User: A leucine on a helix of the target, a DsbA family protein from Streptomyces, sits amid a cluster of side chains from a nanobody binder.

The target sequence is: MSDSTPAAPVVLDIWCDLECPDCHQALSDVRAVRARYGDRVEIRLRHFPLEKHKHAYAAAQAAEEATAQGQDWPYIEALLARTADLGRTGEPVLLDVARELDLDAEEFDTALIDGRHLLIVDADQAEGKAIGVTAT

The starting nanobody is: QVQLQESGGGLVQAGGSLRLSCAASAALSEFLIIGWYRQAPGKERAAAAAAYGDGSTYAADSVKGRFTISRDNAKNTVYLQMNSLKPEDTAVYYCAAVLRRYPRTAYWGQGTQVTVSS

Folding the sequences together gives this model.
Amino acid sequence: MSDSTPAAPVVLDIWCDLECPDCHQALSDVRAVRARYGDRVEIRLRHFPLEKHKHAYAAAQAAEEATAQGQDWPYIEALLARTADLGRTGEPVLLDVARELDLDAEEFDTALIDGRHLLIVDADQAEGKAIGVTAT
Amino acid sequence: QVQLQESGGGLVQAGGSLRLSCAASAALSEFLIIGWYRQAPGKERAAAAAAYGDGSTYAADSVKGRFTISRDNAKNTVYLQMNSLKPEDTAVYYCAAVLRRYPRTAYWGQGTQVTVSS
Repeated sequence: MSDSTPAAPVVLDIWCDLECPDCHQALSDVRAVRARYGDRVEIRLRHFPLEKHKHAYAAAQAAEEATAQGQDWPYIEALLARTADLGRTGEPVLLDVARELDLDAEEFDTALIDGRHLLIVDADQAEGKAIGVTAT
Repeated sequence: QVQLQESGGGLVQAGGSLRLSCAASAALSEFLIIGWYRQAPGKERAAAAAAYGDGSTYAADSVKGRFTISRDNAKNTVYLQMNSLKPEDTAVYYCAAVLRRYPRTAYWGQGTQVTVSS
């Protein structure tokens, strides 16, 4: 078989609060970077929930559950299109998005309650603070 | 693979104190974050206190001034000193950590019950 190993993609980290409408606006930049660089770049969403956003921590955990179910970016994009609904309504929006993507919404609810993804979200936020992230 | 083993939970009267221990199977310098998360009956799990790799610490507003996180690097152990305990502090307390080398993998202990009677 071929012995060639492609060069690893350059990793681009984007720190986002998923309740923040500015992060929805940034999706066009994400798409442009992907279109220009293709497989040469890997864009990773890193969580940076702001304390002023009541549902941002839950949204970050929901995005991690979507990642575990294999559909991280479709979930993230759908949720970011609904930041106003998330702010007004809260966690029911997280489950509605999961259902619209045919994900296991009962597992989303369980994951939010048992906090299985909370530590990853806290670790992302801590790393963002350490490198100087102050806003998304 | 990292193992985290909690100890020190139990029953205590309001106003009392407990010290939780979390023994890690790796050096504490290898963690990006290690700390204590708790889940009260009928509530979502939440952070109580945590230590970060840069030496800084966090404590939730509900426990500030009462809970102190500390570490013993020689024993690879993190402690949670809980003073002035209230019935609201009743929960299962979990030690949890993320390694710097594998920042997408969380390790959780099995939990230790803390019960504060009024």

What surrounds that leucine?

Reply: It is the target's Leu119, numbering each chain sequentially rather than by an antibody scheme. The binder's Ile33, Tyr37, Ala96, Val98 and Ala106 rest against it, while framework residues Gln39 and Arg45 hydrogen-bond to the target backbone nearby. The structures and all effects on binding here are computed, not measured.

User: The first variant changes the binder's CDR3 with Ala97 to Leu and Tyr102 to Phe. Ala97 grazes the target's Leu119, and Tyr102 has no steady partner. What happens?

Reply: The pair is predicted to boost binding, and both replacements carry forward. Neither new side chain adds a contact, but the binder's Trp108 now meets Leu119. The loop may settle differently, though neither replacement can take sole credit.

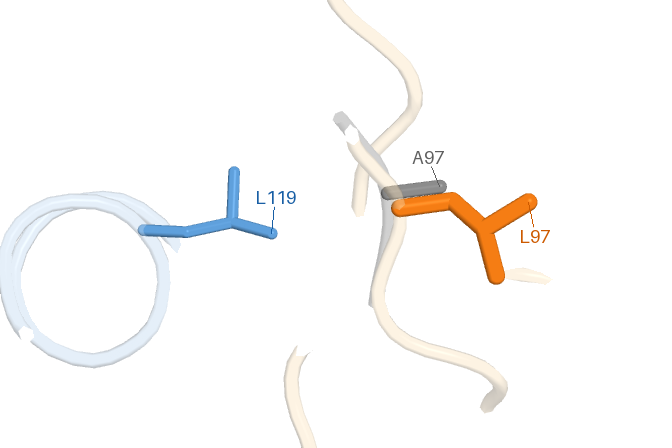
Ala97 to Leu beside the target's Leu119, with the old side chain gray, the new one orange and the target blue. These views use one predicted model apiece and draw its polar contacts as dashes; a bond that most other predictions lack is treated as absent in the text.

User: Building on that, what about Leu97 to Pro with Thr105 to Val? The old residues lightly touch the target's Leu119 and Ile120, respectively.

Reply: Predicted affinity is far lower, and no reliable pose emerges. Proline removes a backbone hydrogen-bond donor and may distort the base of CDR3, but valine could contribute too.

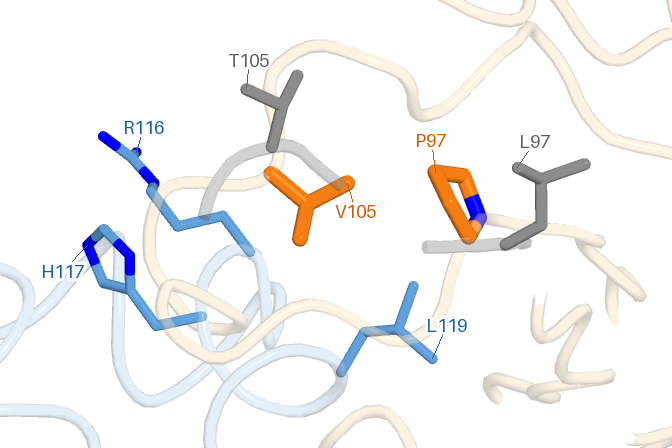
Leu97 to Pro and Thr105 to Val, laid onto the earlier pose, with the target's Arg116, His117 and Leu119.

User: And Ile33 to Glu with Thr105 to Ser? Ile33, in CDR1, lies against the target's Leu119, Asp122 and Ala123, while Thr105 brushes Ile120.

Reply: This variant comes out far behind in the prediction, with its placement uncertain. Glutamate would put a negative charge beside greasy Leu119 and acidic Asp122, a plausible cause, although the serine is not tested alone.

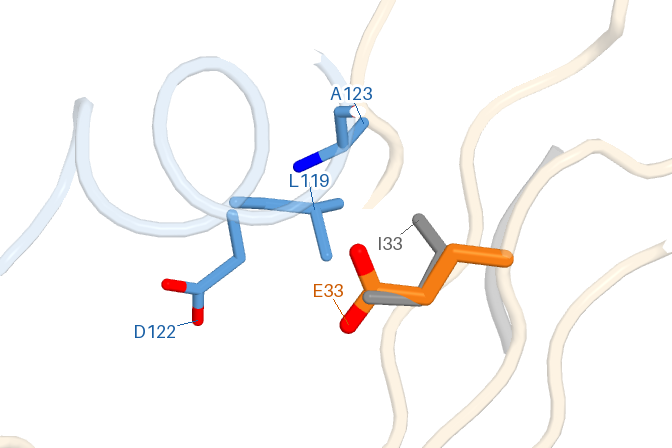
Ile33 to Glu with the target's Leu119, Asp122 and Ala123.

User: Suppose Ile33 to Ser comes with Arg104 to Tyr. Ile33 has those same neighbors, and Arg104 forms salt bridges with the target's Glu64 and Asp124.

Reply: That is predicted to diminish binding sharply, and the model cannot dock it confidently. A polar serine may suit the Leu119 patch poorly, and tyrosine cannot form salt bridges, but their effects are inseparable here.

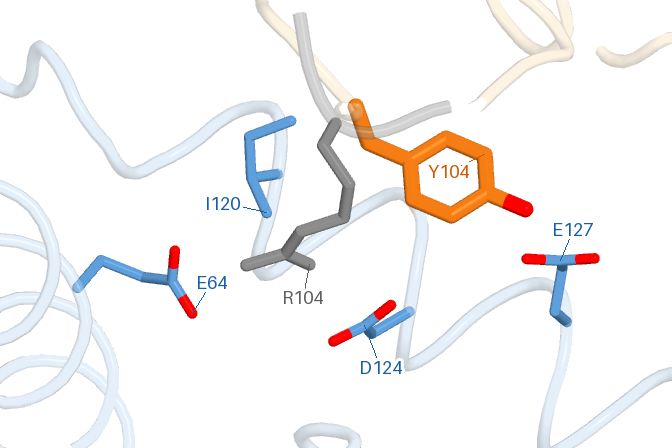
Arg104 to Tyr, laid onto the earlier pose, with the target's Glu64, Ile120, Asp124 and Glu127.

User: How does Ala96 to Ser with Thr105 to Val fare? Ala96 nestles against the target's Leu119, and Thr105 skims Ile120.

Reply: It is predicted to be very harmful, leaving no dependable pose. A hydroxyl may be costly to bury against leucine. However, Val105 also appears in an earlier poor variant and could be responsible.

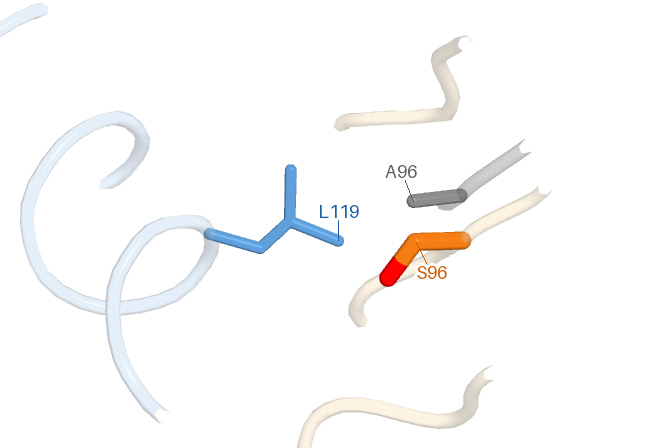
Ala96 to Ser beside the target's Leu119.

User: Take Ile33 to Ala with Phe102 to Arg. Ile33 covers the target's Leu119, Asp122 and Ala123, whereas Phe102 holds no lasting contact.

Reply: Predicted affinity falls a long way. Ala33 keeps Leu119 and Ala123, while Arg102 lands against the target's Arg44, where like charges may repel. The binder's Ala106 and Trp108 leave Leu119, although Tyr52, Val98 and Trp108 find new contacts. The alanine's own effect is unresolved.

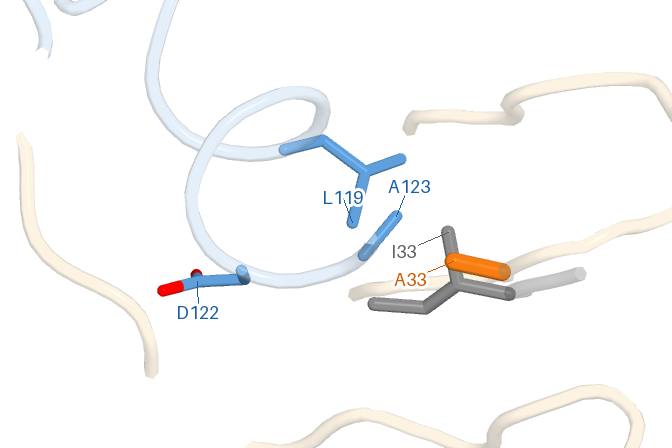
Ile33 to Ala with the target's Leu119, Asp122 and Ala123.

User: What does Thr105 to Phe do alone, given the threonine's marginal contact with the target's Ile120?

Reply: It comes out behind in the prediction. The ring still only grazes Ile120, so its bulk buys no packing. The contacts do not explain the loss, though threonine may help shape the loop.

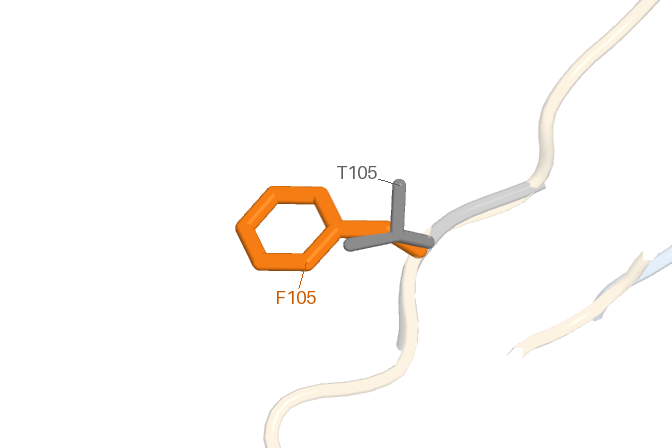
Thr105 to Phe, with no target residue close enough to be drawn.

User: Next is Ile33 to Ala with Arg104 to Asn. Ile33 sits on the target's Leu119, Asp122 and Ala123, and Arg104 pairs with Glu64 and Asp124.

Reply: Together they are predicted to diminish binding greatly. Ala33 retains only Leu119, and Asn104 just brushes the target's Arg44, Arg46, Ile120 and Asp124. The binder's Gln39 loses its hydrogen bond, and Ala106 and Trp108 come off Leu119, suggesting a general loosening that cannot be assigned to either replacement.

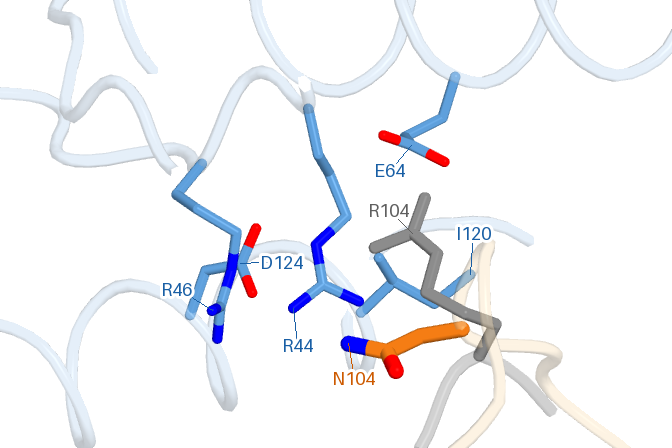
Arg104 to Asn with the target's Arg44, Arg46, Glu64, Ile120 and Asp124.

User: And Arg104 to Asp by itself, reversing the charge that pairs with the target's Glu64 and Asp124?

Reply: Predicted affinity is higher, so Asp104 joins the best design so far. It makes only glancing contact with the target's Arg44 and Ile120. A negative charge may suit the nearby arginine, though such light contact explains little. Evidently salt bridges from this position are dispensable in the model.

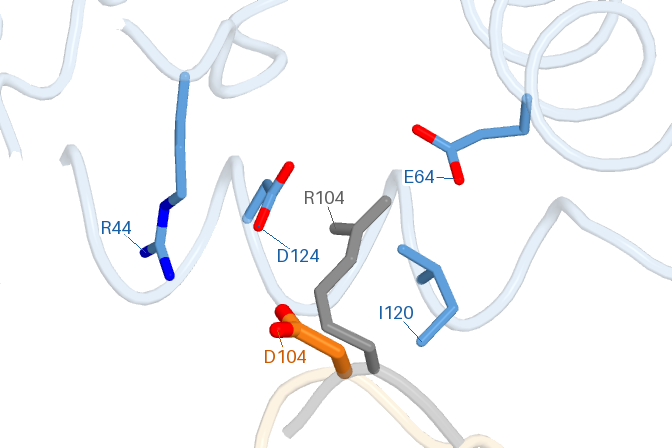
Arg104 to Asp with the target's Arg44, Glu64, Ile120 and Asp124.

User: What about Leu32 to Ile with Ala96 to Thr? Leu32 just reaches the target's Glu127, and Ala96 presses on Leu119.

Reply: The pair is predicted to be strongly harmful, and no trustworthy pose results. As with serine, position 96 gains a hydroxyl and some bulk, which may fit badly against Leu119. Both variants carry another replacement, so this remains an inference.

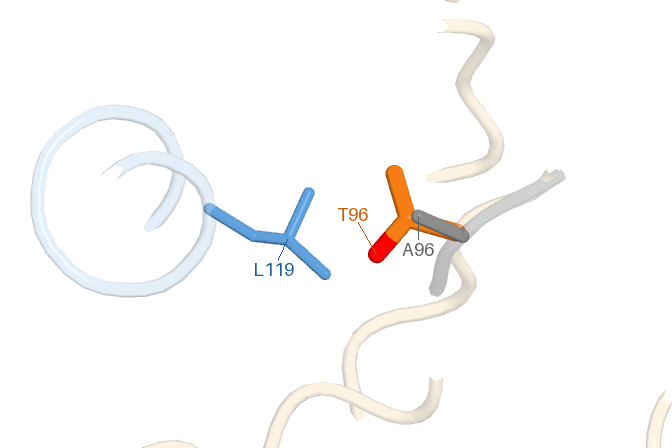
Ala96 to Thr, laid onto the earlier pose, beside the target's Leu119.

User: Consider Ile33 to Lys with Tyr52 to Phe. Ile33 contacts the target's Leu119, Asp122 and Ala123, and Tyr52, in CDR2, leans on Ala126.

Reply: It comes out far behind in the prediction, without a settled binding position. Lysine could in principle pair with Asp122, but a long, charged side chain may be ill suited beside Leu119. The lost tyrosine hydroxyl could also matter.

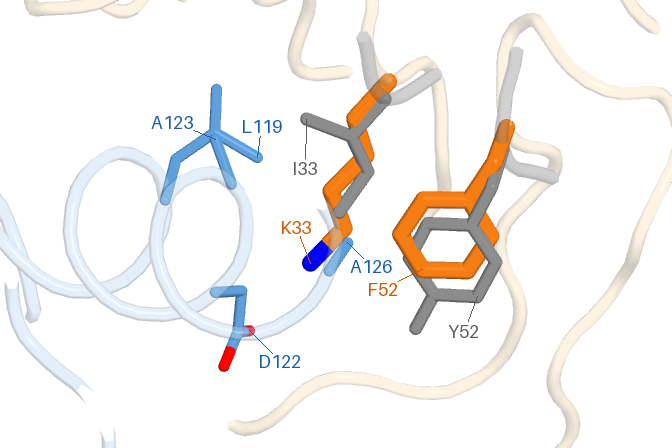
Ile33 to Lys and Tyr52 to Phe, laid onto the earlier pose, with the target's Leu119, Asp122, Ala123 and Ala126.

User: How about Pro103 to Val, where the proline hardly touches the target's Ile120?

Reply: This single replacement is predicted to diminish binding severely. Valine makes only faint contacts with the target's Arg46, Ile120 and Glu127. Proline's rigid backbone probably holds CDR3 in a useful shape.

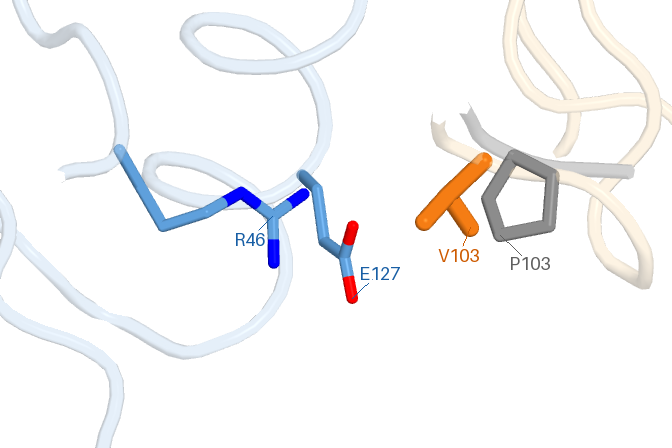
Pro103 to Val with the target's Arg46 and Glu127.

User: Now Ile33 to Ala comes with Tyr58 to Thr. Ile33 still meets the target's Leu119, Asp122 and Ala123, and Tyr58, in CDR2, has no stable target contact.

Reply: Predicted affinity is far higher, and both replacements are kept. Ala33 touches Leu119 and Ala123, while Thr58 finds no steady partner. The binder's Tyr52 gains Ala123, Val98 trades Ala123 for Ile120, and Trp108 hydrogen-bonds to the backbone of the target's Arg116 as it and Ala106 leave Leu119.

A smaller residue may let the surfaces reseat. Yet Ala33 also appears in two poor variants, so the gain may depend on Thr58, Asp104 or the absence of its earlier partners.

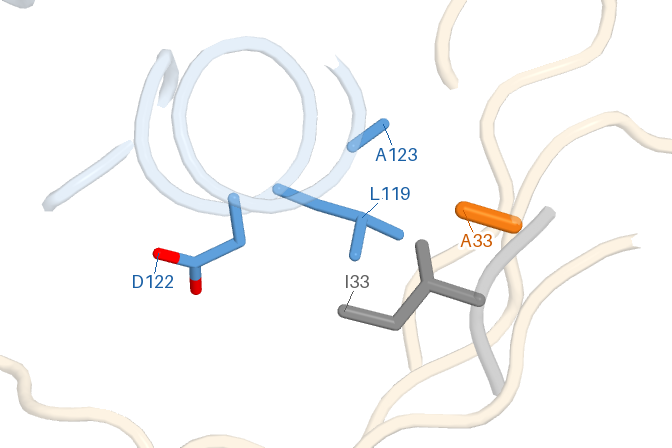
Ile33 to Ala with the target's Leu119, Asp122 and Ala123.

User: From there, what of Tyr52 to Phe with Arg101 to Asn? Tyr52 spans the target's Asp122, Ala123 and Ala126. Arg101 now forms salt bridges with Glu64 and Asp124 and rests on Ile120, close to the like-charged Arg46.

Reply: The combination is predicted to be harmful. Phe52 keeps the tyrosine's contacts, but Asn101 holds none. The binder's Val98 also loses Ile120, and Phe102 loses its packing against the target's Arg44 and Arg46. Removing Arg101 seems the likelier cause, though it is not isolated.

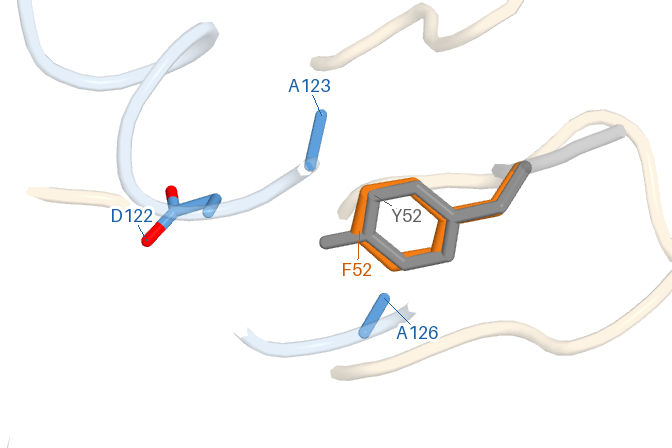
Tyr52 to Phe with the target's Asp122, Ala123 and Ala126.

User: And Val98 to Met with Phe102 to Glu? Val98 lies on the target's Leu119 and Ile120, and Phe102 on Arg44 and Arg46.

Reply: That variant comes out behind in the prediction. Met98 preserves both contacts, but Glu102 engages neither arginine despite its opposite charge, and the binder's Asp104 slips off Ile120. An aromatic face may suit those arginines better, although methionine could share the blame.

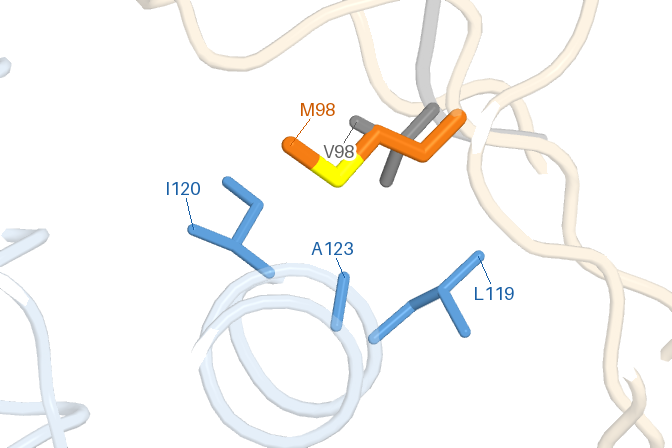
Val98 to Met with the target's Leu119, Ile120 and Ala123.

User: What does Ile34 to Arg do? The isoleucine has only a passing contact with the target's Leu119.

Reply: It is predicted to be harmless, leaving binding about the same, and is not carried forward. Arg34 likewise grazes Leu119, so the side chain probably points away from the interface.

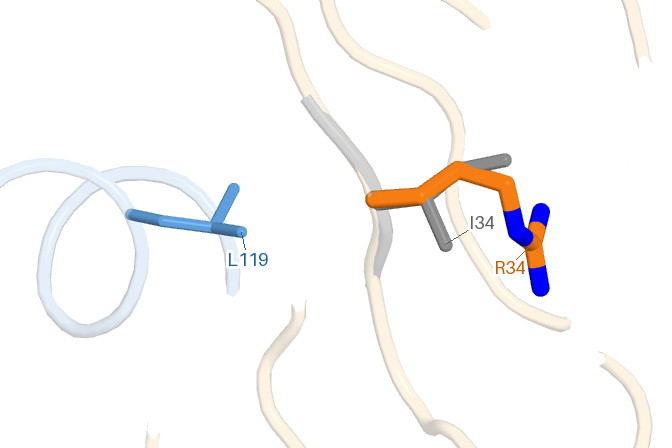
Ile34 to Arg beside the target's Leu119.

User: Which design is best overall, and what does this target want?

Reply: The best combines Ile33 to Ala, Tyr58 to Thr, Ala97 to Leu, Tyr102 to Phe and Arg104 to Asp. It has a confidently modelled interface and far higher predicted affinity than the start.

Its sequence is: QVQLQESGGGLVQAGGSLRLSCAASAALSEFLAIGWYRQAPGKERAAAAAAYGDGSTTAADSVKGRFTISRDNAKNTVYLQMNSLKPEDTAVYYCALVLRRFPDTAYWGQGTQVTVSS

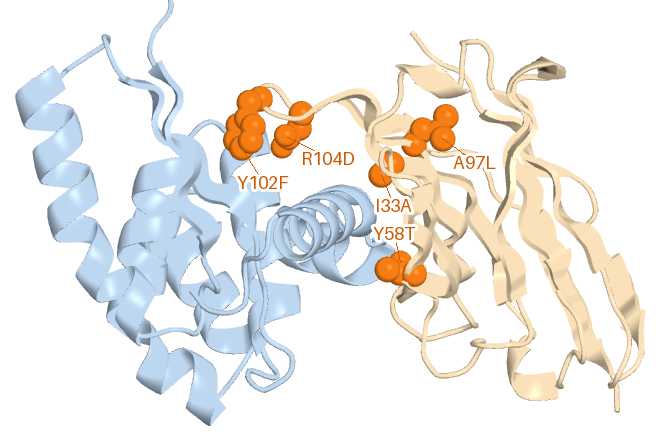
The whole final complex, with the target pale blue, the binder pale orange and side chains that differ from the start as orange spheres.

The predictions favor compact, nonpolar side chains around the target's Leu119, Ile120 and Ala123, supplied by the binder's Ala33, Ala96 and Val98. Tyr52 covers the helix near Ala126, and Tyr37 hydrogen-bonds to Asp122. The binder's Gln39, Arg45 and Trp108 bond to the target backbone at Ile113, Asp114 and Arg116, although these framework residues are never varied.

In CDR3, the predictions favor Arg101 facing the target's Glu64 and Asp124, an aromatic ring at 102 against Arg44 and Arg46, proline at 103, aspartate at 104 and threonine at 105. They argue against polar or charged side chains at binder positions 33 and 96 and either charge at 102, on evidence from paired replacements, and more directly against valine at 103 or phenylalanine at 105.